The target was a lactococcin 972 family bacteriocin from Streptomycetaceae. Its binding site lay across a set of β-strands and the adjoining loops, where aromatic side chains sat among small residues and a few charged ones.

Target sequence: MAAASLAGISVVGISGTAHAGTTGSVSISVPGCIGHLNLAPNWAYGHLDSYTTTCWLTVFDRNDQTGKVSSQTISYGPGGSGDTGQFYHDSVVHAVAMAISNGSQSNDTAWYH

Starting minibinder, 89 residues: EFLKELEEYLKENYGLLSAQAEVIKDDKGYKIMILLVGKGESRPKLFVFPITEKDAEWLKKNLKGKNDKEVVKVLREFVEMKLEELANQ

Modelled complex:
Amino acid sequence: MAAASLAGISVVGISGTAHAGTTGSVSISVPGCIGHLNLAPNWAYGHLDSYTTTCWLTVFDRNDQTGKVSSQTISYGPGGSGDTGQFYHDSVVHAVAMAISNGSQSNDTAWYH
Amino acid sequence: EFLKELEEYLKENYGLLSAQAEVIKDDKGYKIMILLVGKGESRPKLFVFPITEKDAEWLKKNLKGKNDKEVVKVLREFVEMKLEELANQ
Repeated sequence: MAAASLAGISVVGISGTAHAGTTGSVSISVPGCIGHLNLAPNWAYGHLDSYTTTCWLTVFDRNDQTGKVSSQTISYGPGGSGDTGQFYHDSVVHAVAMAISNGSQSNDTAWYH
Repeated sequence: EFLKELEEYLKENYGLLSAQAEVIKDDKGYKIMILLVGKGESRPKLFVFPITEKDAEWLKKNLKGKNDKEVVKVLREFVEMKLEELANQ
């Protein structure tokens, strides 16, 4: 049965649920742009809504054991929207945060485990 | 290269965990994107600022006749001016 084929990655990737992190959604804005940091127990992603201008959104991942920072930036012009990839987070090691910009103004969130 | 040297300078000068700089382009022209992550729980920063005609003229004037070491210094000064402008918002 193929039930375990993709489940091998999914089962291993979900093993971090024992250290479930903060859940919810955090929204921030600058003129013309809205960003949403969406938090599930062990992953997060950003969503950018651009309506009157070009906007940029970055999701940051900080590994508190190593100090390593990873990030992804997305951008959309007026009327565009979309999501970043998923980032791991948990209550212990990986924190996530988000920032947005419209090219002149910026805003950001706190870090969330 | 210049962006790597800029990133190192920003980390050292501001005591950061991470600094990243990138030149990006959209339909309005070139921009500089800067990502800063401080130590501890300080919030990360994303700055995107355009390279305006005024900026280009400042750069031409200040880069004329400069050797490689001097070019890096001028470009650091440029980025610091832009960051100060954004901090006053």

The binder met this surface with three strands and a loop. Its strand residues lay against target side chains including Trp56, Phe60 and Val69, while its loop at positions 40 to 44 reached target Arg62 and the stretch from Asp108 to Trp111.

Every structure and binding outcome here was computed, and none was measured. Each variant was made from the incumbent, the best design up to that point, and compared with it. Mutations always refer to the binder.

## Variant 1: Leu46Phe

Leu46, on the third strand, lay against target Trp56, Leu57, Ala99, Ile100 and Ser101. Leu46Phe was predicted to render the binder less potent, and was dropped. The ring kept those neighbours and added target Thr58, and the backbone hydrogen-bonded to target Ser106. The contacts did not explain the loss, though a rigid ring may have fitted less comfortably than leucine.

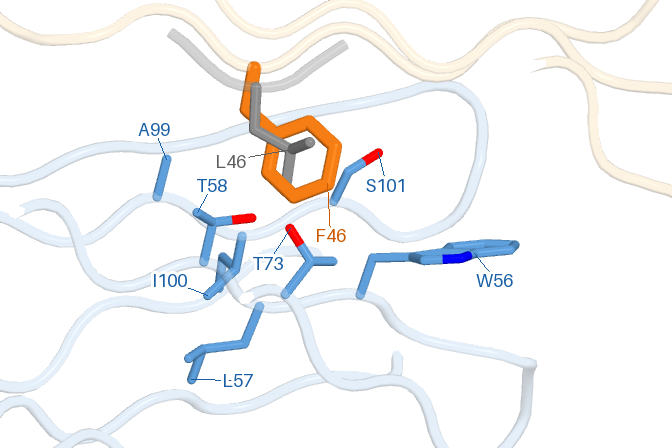
Leu46Phe among target residues including Trp56, Ala99 and Ser101, with the old side chain gray, the new one orange and the target's residues blue. Throughout, dashed lines are the polar contacts of just the one model drawn; only those that persist from model to model count as bonds in the text.

## Variant 2: Arg43Trp

Arg43, in the loop, hydrogen-bonded to the backbone of target Asp108 and rested along Asp108, Thr109 and Ala110. When Arg43Trp was introduced, modelled binding declined sharply, so arginine stayed. Tryptophan still touched target Asp108 and Thr109 but lost Ala110 and the hydrogen bond. A bulky indole probably suited this polar edge poorly.

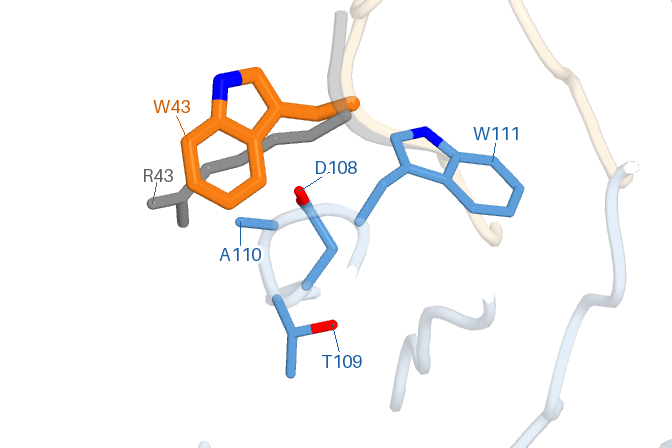
Arg43Trp beside target Asp108, Thr109, Ala110 and Trp111.

## Variant 3: Lys45Asp

Lys45, on the third strand, lay against target Asp108 and formed a salt bridge with it. The predicted effect of Lys45Asp was much weaker binding, and the incumbent stood. The variant could not be placed reliably on the target, so its contacts were unknown. A plausible cause was the replacement of an attractive charge pair with two repelling carboxylates.

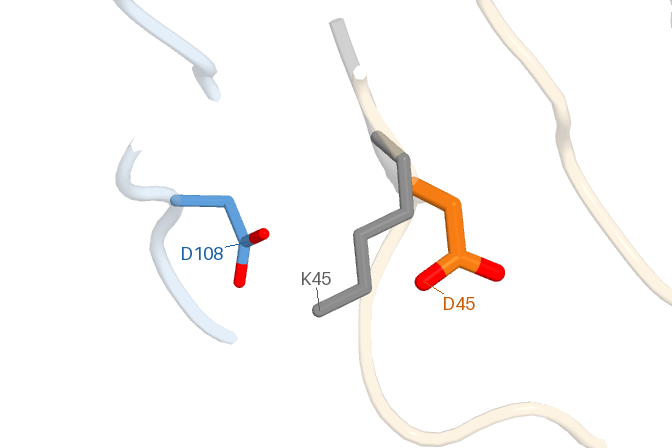
Lys45Asp shown with target Asp108.

## Variant 4: Phe2Tyr + Lys73Glu + Met81Arg

Phe2 in the first helix, and Lys73 and Met81 in the third, had no consistent contact with the target. The computed interface for Phe2Tyr + Lys73Glu + Met81Arg was about as good as the incumbent's, and the set was not kept. The new residues did not engage the target either, which probably explained why even a charge reversal was tolerated.

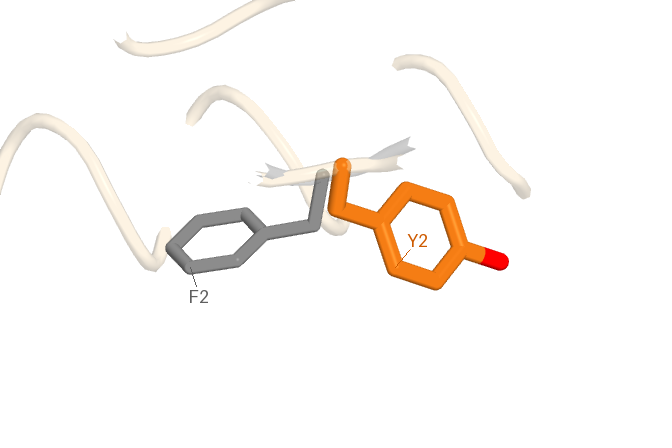
Phe2Tyr, with no target residue near enough to be drawn.

## Variant 5: Gln20Val

Gln20, on the first strand, only grazed target Ser71. Where Gln20Val was made, predicted affinity was preserved, and glutamine was retained. Valine found no lasting partner on the target, suggesting that the original light contact had contributed little.

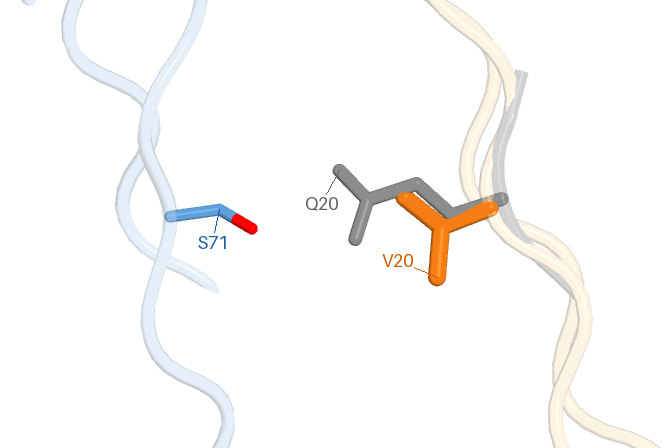
Gln20Val near target Ser71.

## Variant 6: Ser18Tyr

Ser18, also on the first strand, sat against target Val69. Ser18Tyr rendered the binder neither more nor less potent in the prediction, and was not adopted. Tyrosine kept that contact and added a hydrogen bond to target Ser71. There was evidently room for a ring, but a new hydrogen bond may do little more than replace one made with water.

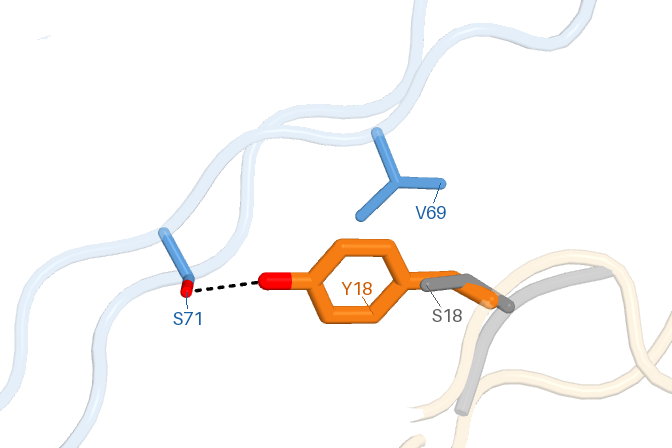
Ser18Tyr with target Val69 and Ser71.

## Variant 7: Asp26Phe + Gly40Ser + Val48Leu

Asp26, in a loop, brushed target Thr54 and Trp56, and the backbone of loop residue Gly40 hydrogen-bonded to target Arg62. Val48, on the third strand, touched target Trp56, Ser101 and Gly103. When Asp26Phe + Gly40Ser + Val48Leu was introduced, predicted binding declined, and all three were discarded.

Phe26 made no stable contact, Ser40 only grazed target Arg62, and Leu48 kept valine's partners. Nearby, binder Leu46 lost target Trp56 and Leu57 while gaining a backbone hydrogen bond to Ser106. The altered loop or the shifted packing could have been responsible, but no single mutation could be blamed.

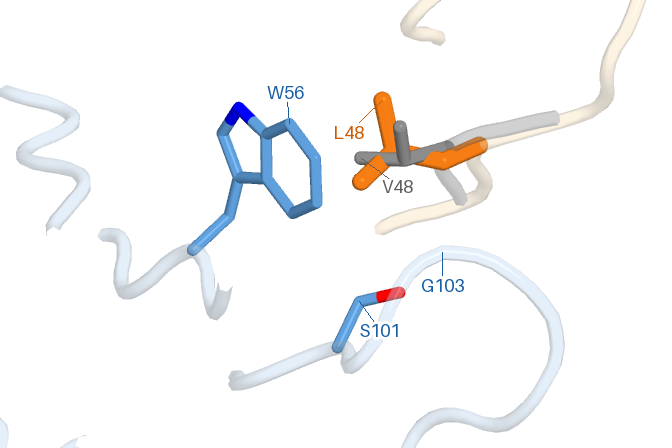
Val48Leu beside target Trp56, Ser101 and Gly103.

## Variant 8: Lys45Asn

Lys45Asn put a neutral amide in place of the lysine that paired with target Asp108. Its expected effect was far weaker binding, so lysine remained. Asparagine hardly reached that aspartate, and the binder's loop lost its hydrogen bonds to target Arg62 and Trp111 and its salt bridge to Arg62. New contacts from binder Pro44 to target Asp108, and from binder Leu46 to target Ser106, did not compensate. Taken with Lys45Asp, this suggested that the positive charge itself mattered, perhaps also by holding the loop in place.

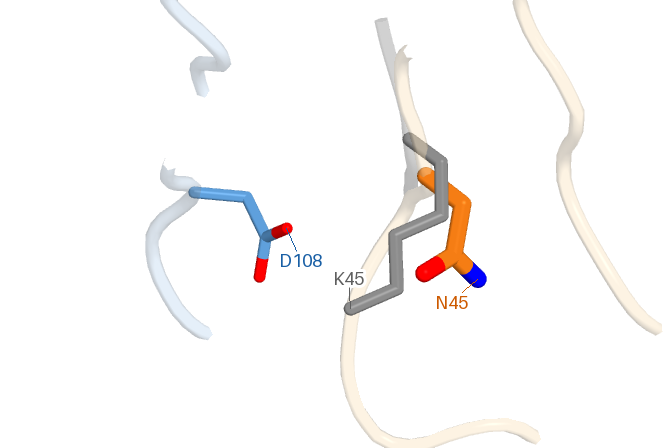
Lys45Asn shown with target Asp108.

## Variant 9: Glu8Lys

Glu8 sat in the first helix without a regular partner on the target. The modelled interface for Glu8Lys was roughly equal to that of the incumbent, which stayed. Lysine made no persistent contact either, so the charge here seemed to matter little.

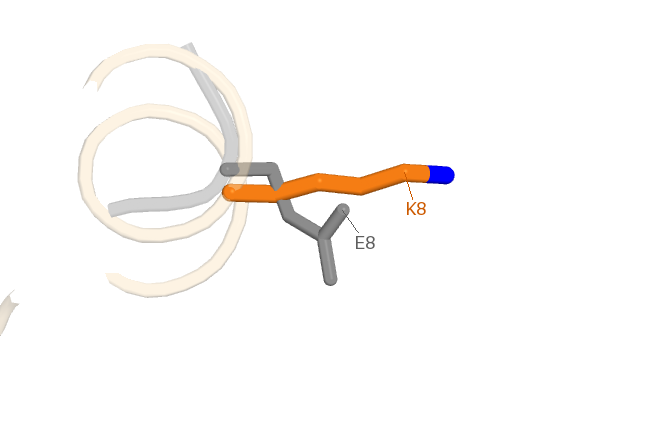
Glu8Lys, with no target residue within drawing distance.

## Variant 10: Val48Ile

Val48Ile added one carbon to the side chain facing target Trp56, Ser101 and Gly103. With this mutation, computed affinity was essentially preserved, and valine was kept. Isoleucine touched target Trp56 and Gly103 but no longer Ser101, and binder Leu46 lost target Leu57. The extra bulk apparently rearranged the packing without improving it.

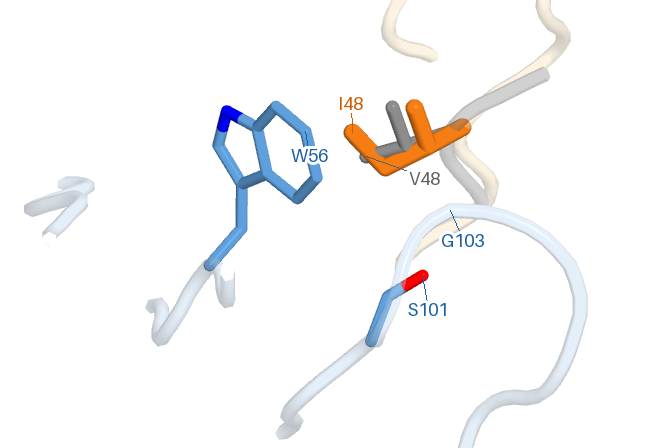
Val48Ile beside target Trp56, Ser101 and Gly103.

## Variant 11: Arg43Phe

Arg43Phe placed a nonpolar ring where arginine had run along target Asp108 to Ala110. It rendered the binder less potent in the model, and was rejected. Phenylalanine merely skimmed target Asp108 and Trp111, although binder Leu46 gained the backbone bond to target Ser106. Losing arginine's hydrogen bond and most of its packing was the probable cost.

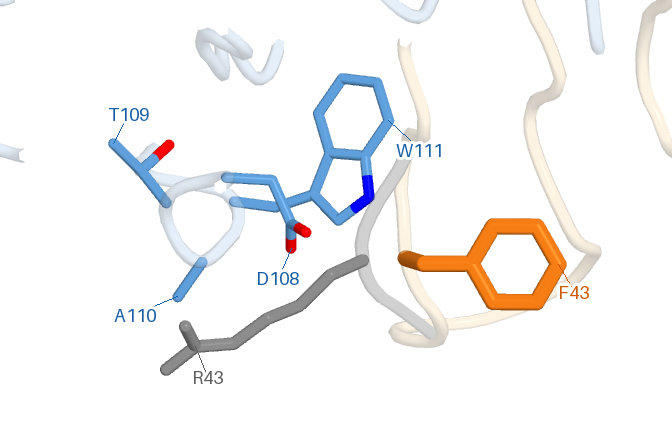
Arg43Phe with the target stretch from Asp108 to Trp111.

## Variant 12: Arg43Asn

Arg43Asn substituted a short polar side chain for the arginine bonded to the backbone of target Asp108. When it was introduced, predicted binding held steady, and the incumbent was unchanged. Asparagine touched target Asp108 and Thr109, hydrogen-bonding to the former and to the backbone of the latter, while binder Gly40 lost its bond to target Arg62. Hydrogen bonding thus appeared more important than positive charge at position 43.

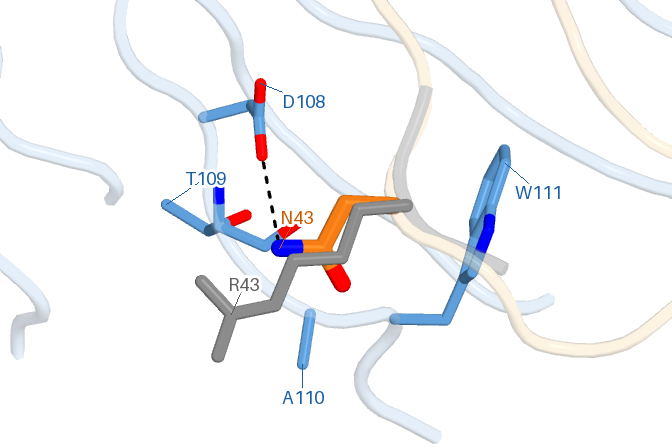
Arg43Asn alongside target Asp108, Thr109, Ala110 and Trp111.

## Variant 13: Arg43Tyr

Arg43Tyr brought a ring bearing a hydroxyl to arginine's place against target Asp108, Thr109 and Ala110. The predicted interface was worse than the incumbent's, and the mutation was set aside. Tyrosine touched the same residues but made no hydrogen bond. Packing alone therefore seemed insufficient: every aromatic replacement had lacked a hydrogen bond to this edge and had fared worse.

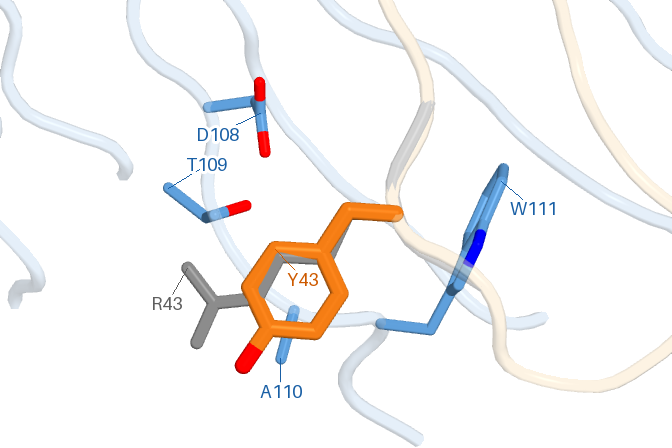
Arg43Tyr next to target residues Asp108 to Trp111.

## Variant 14: Ser18Gly

Ser18Gly removed the small side chain resting on target Val69. Where it was made, modelled affinity slipped, so serine stayed. Glycine had no dependable target contact, and neighbouring binder Leu17 lost target Gly67. Since tyrosine had been tolerated, the position probably needed some side chain, either for packing or to keep the strand from becoming too flexible.

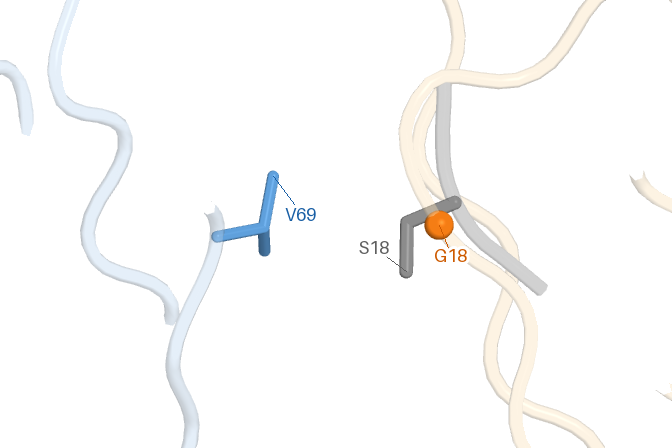
Ser18Gly near target Val69.

## Variant 15: Leu86Ala

Leu86, in the third helix, made only glancing contact with target Ser104. Leu86Ala was predicted to render the binder more potent, and this variant became the incumbent. Alanine had no consistent target contact, so the contacts offered no clear explanation. A small residue that favors helices may have relieved crowding at the rim or steadied the helix.

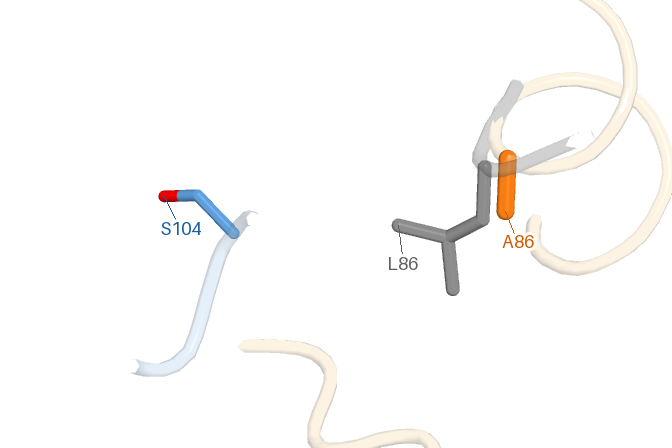
Leu86Ala near target Ser104.

## Variant 16: Phe2Pro + Glu41Gly + Met81Arg

In the incumbent carrying Ala86, helix residues Phe2 and Met81 did not engage the target. Glu41, in the loop, formed a salt bridge with target Arg62 and a hydrogen bond to target His113. When Phe2Pro + Glu41Gly + Met81Arg was introduced, predicted binding improved, and all three were carried forward.

Pro2 and Arg81 made no lasting target contact, Gly41 only brushed target Arg62 and Trp111, and binder Gly40 lost its backbone bond to Arg62. These losses did not account for the gain. Glycine might have relaxed the loop, or removed a repulsion from target Asp64, which lay near Glu41 in the starting design. None of the mutations was tested alone, however, and Met81Arg had otherwise appeared only in a neutral combination.

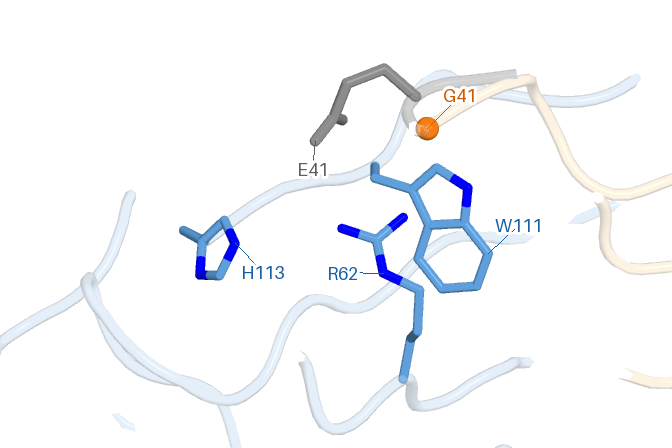
Glu41Gly with target Arg62, Trp111 and His113.

## The best design and what the target favored

The best design carried Phe2Pro + Glu41Gly + Met81Arg + Leu86Ala. It was predicted to bind far better than the starting design, and its interface was modelled with confidence.

Final sequence: EPLKELEEYLKENYGLLSAQAEVIKDDKGYKIMILLVGKGGSRPKLFVFPITEKDAEWLKKNLKGKNDKEVVKVLREFVERKLEEAANQ

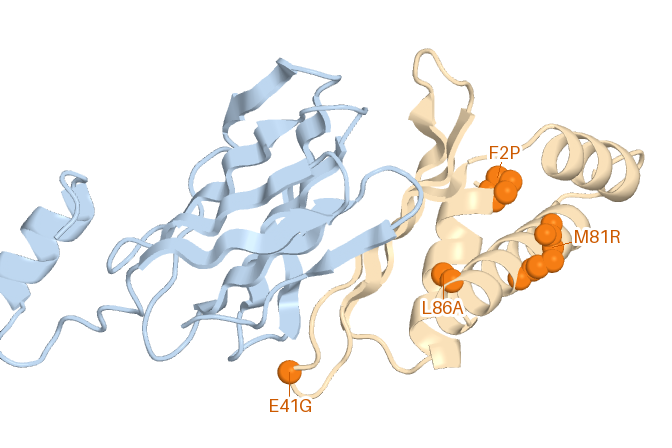
The whole final complex, with the target pale blue, the binder pale orange and the side chains that differ from the start as orange spheres.

The predictions favored a largely hydrophobic binder face over the target's aromatic residues. Binder Ile24, Lys31, Leu46 and Val48 gathered around target Trp56, while binder Leu35, Val37 and Pro44 covered target Phe60, the latter two also reaching Trp111. Of these binder positions, only 46 and 48 were varied. Leucine was preferred to phenylalanine at 46, and valine and isoleucine served about equally at 48.

The clearest predicted preferences lay around target Asp108. Binder position 45 did best with its positively charged lysine, and position 43 with a side chain that hydrogen-bonded to that edge, either arginine or asparagine. Opposite target Val69, binder position 18 accepted serine or tyrosine. Alanine was favored over leucine at 86, while glycine at 41 was supported only in company with Pro2 and Arg81.

The predictions argued against aspartate or asparagine at 45, aromatic rings at 43 and glycine at 18. They also gave no automatic reward for extra contacts: the favored design kept the central packing and the salt bridge to target Asp108, with smaller side chains at the margins of the interface.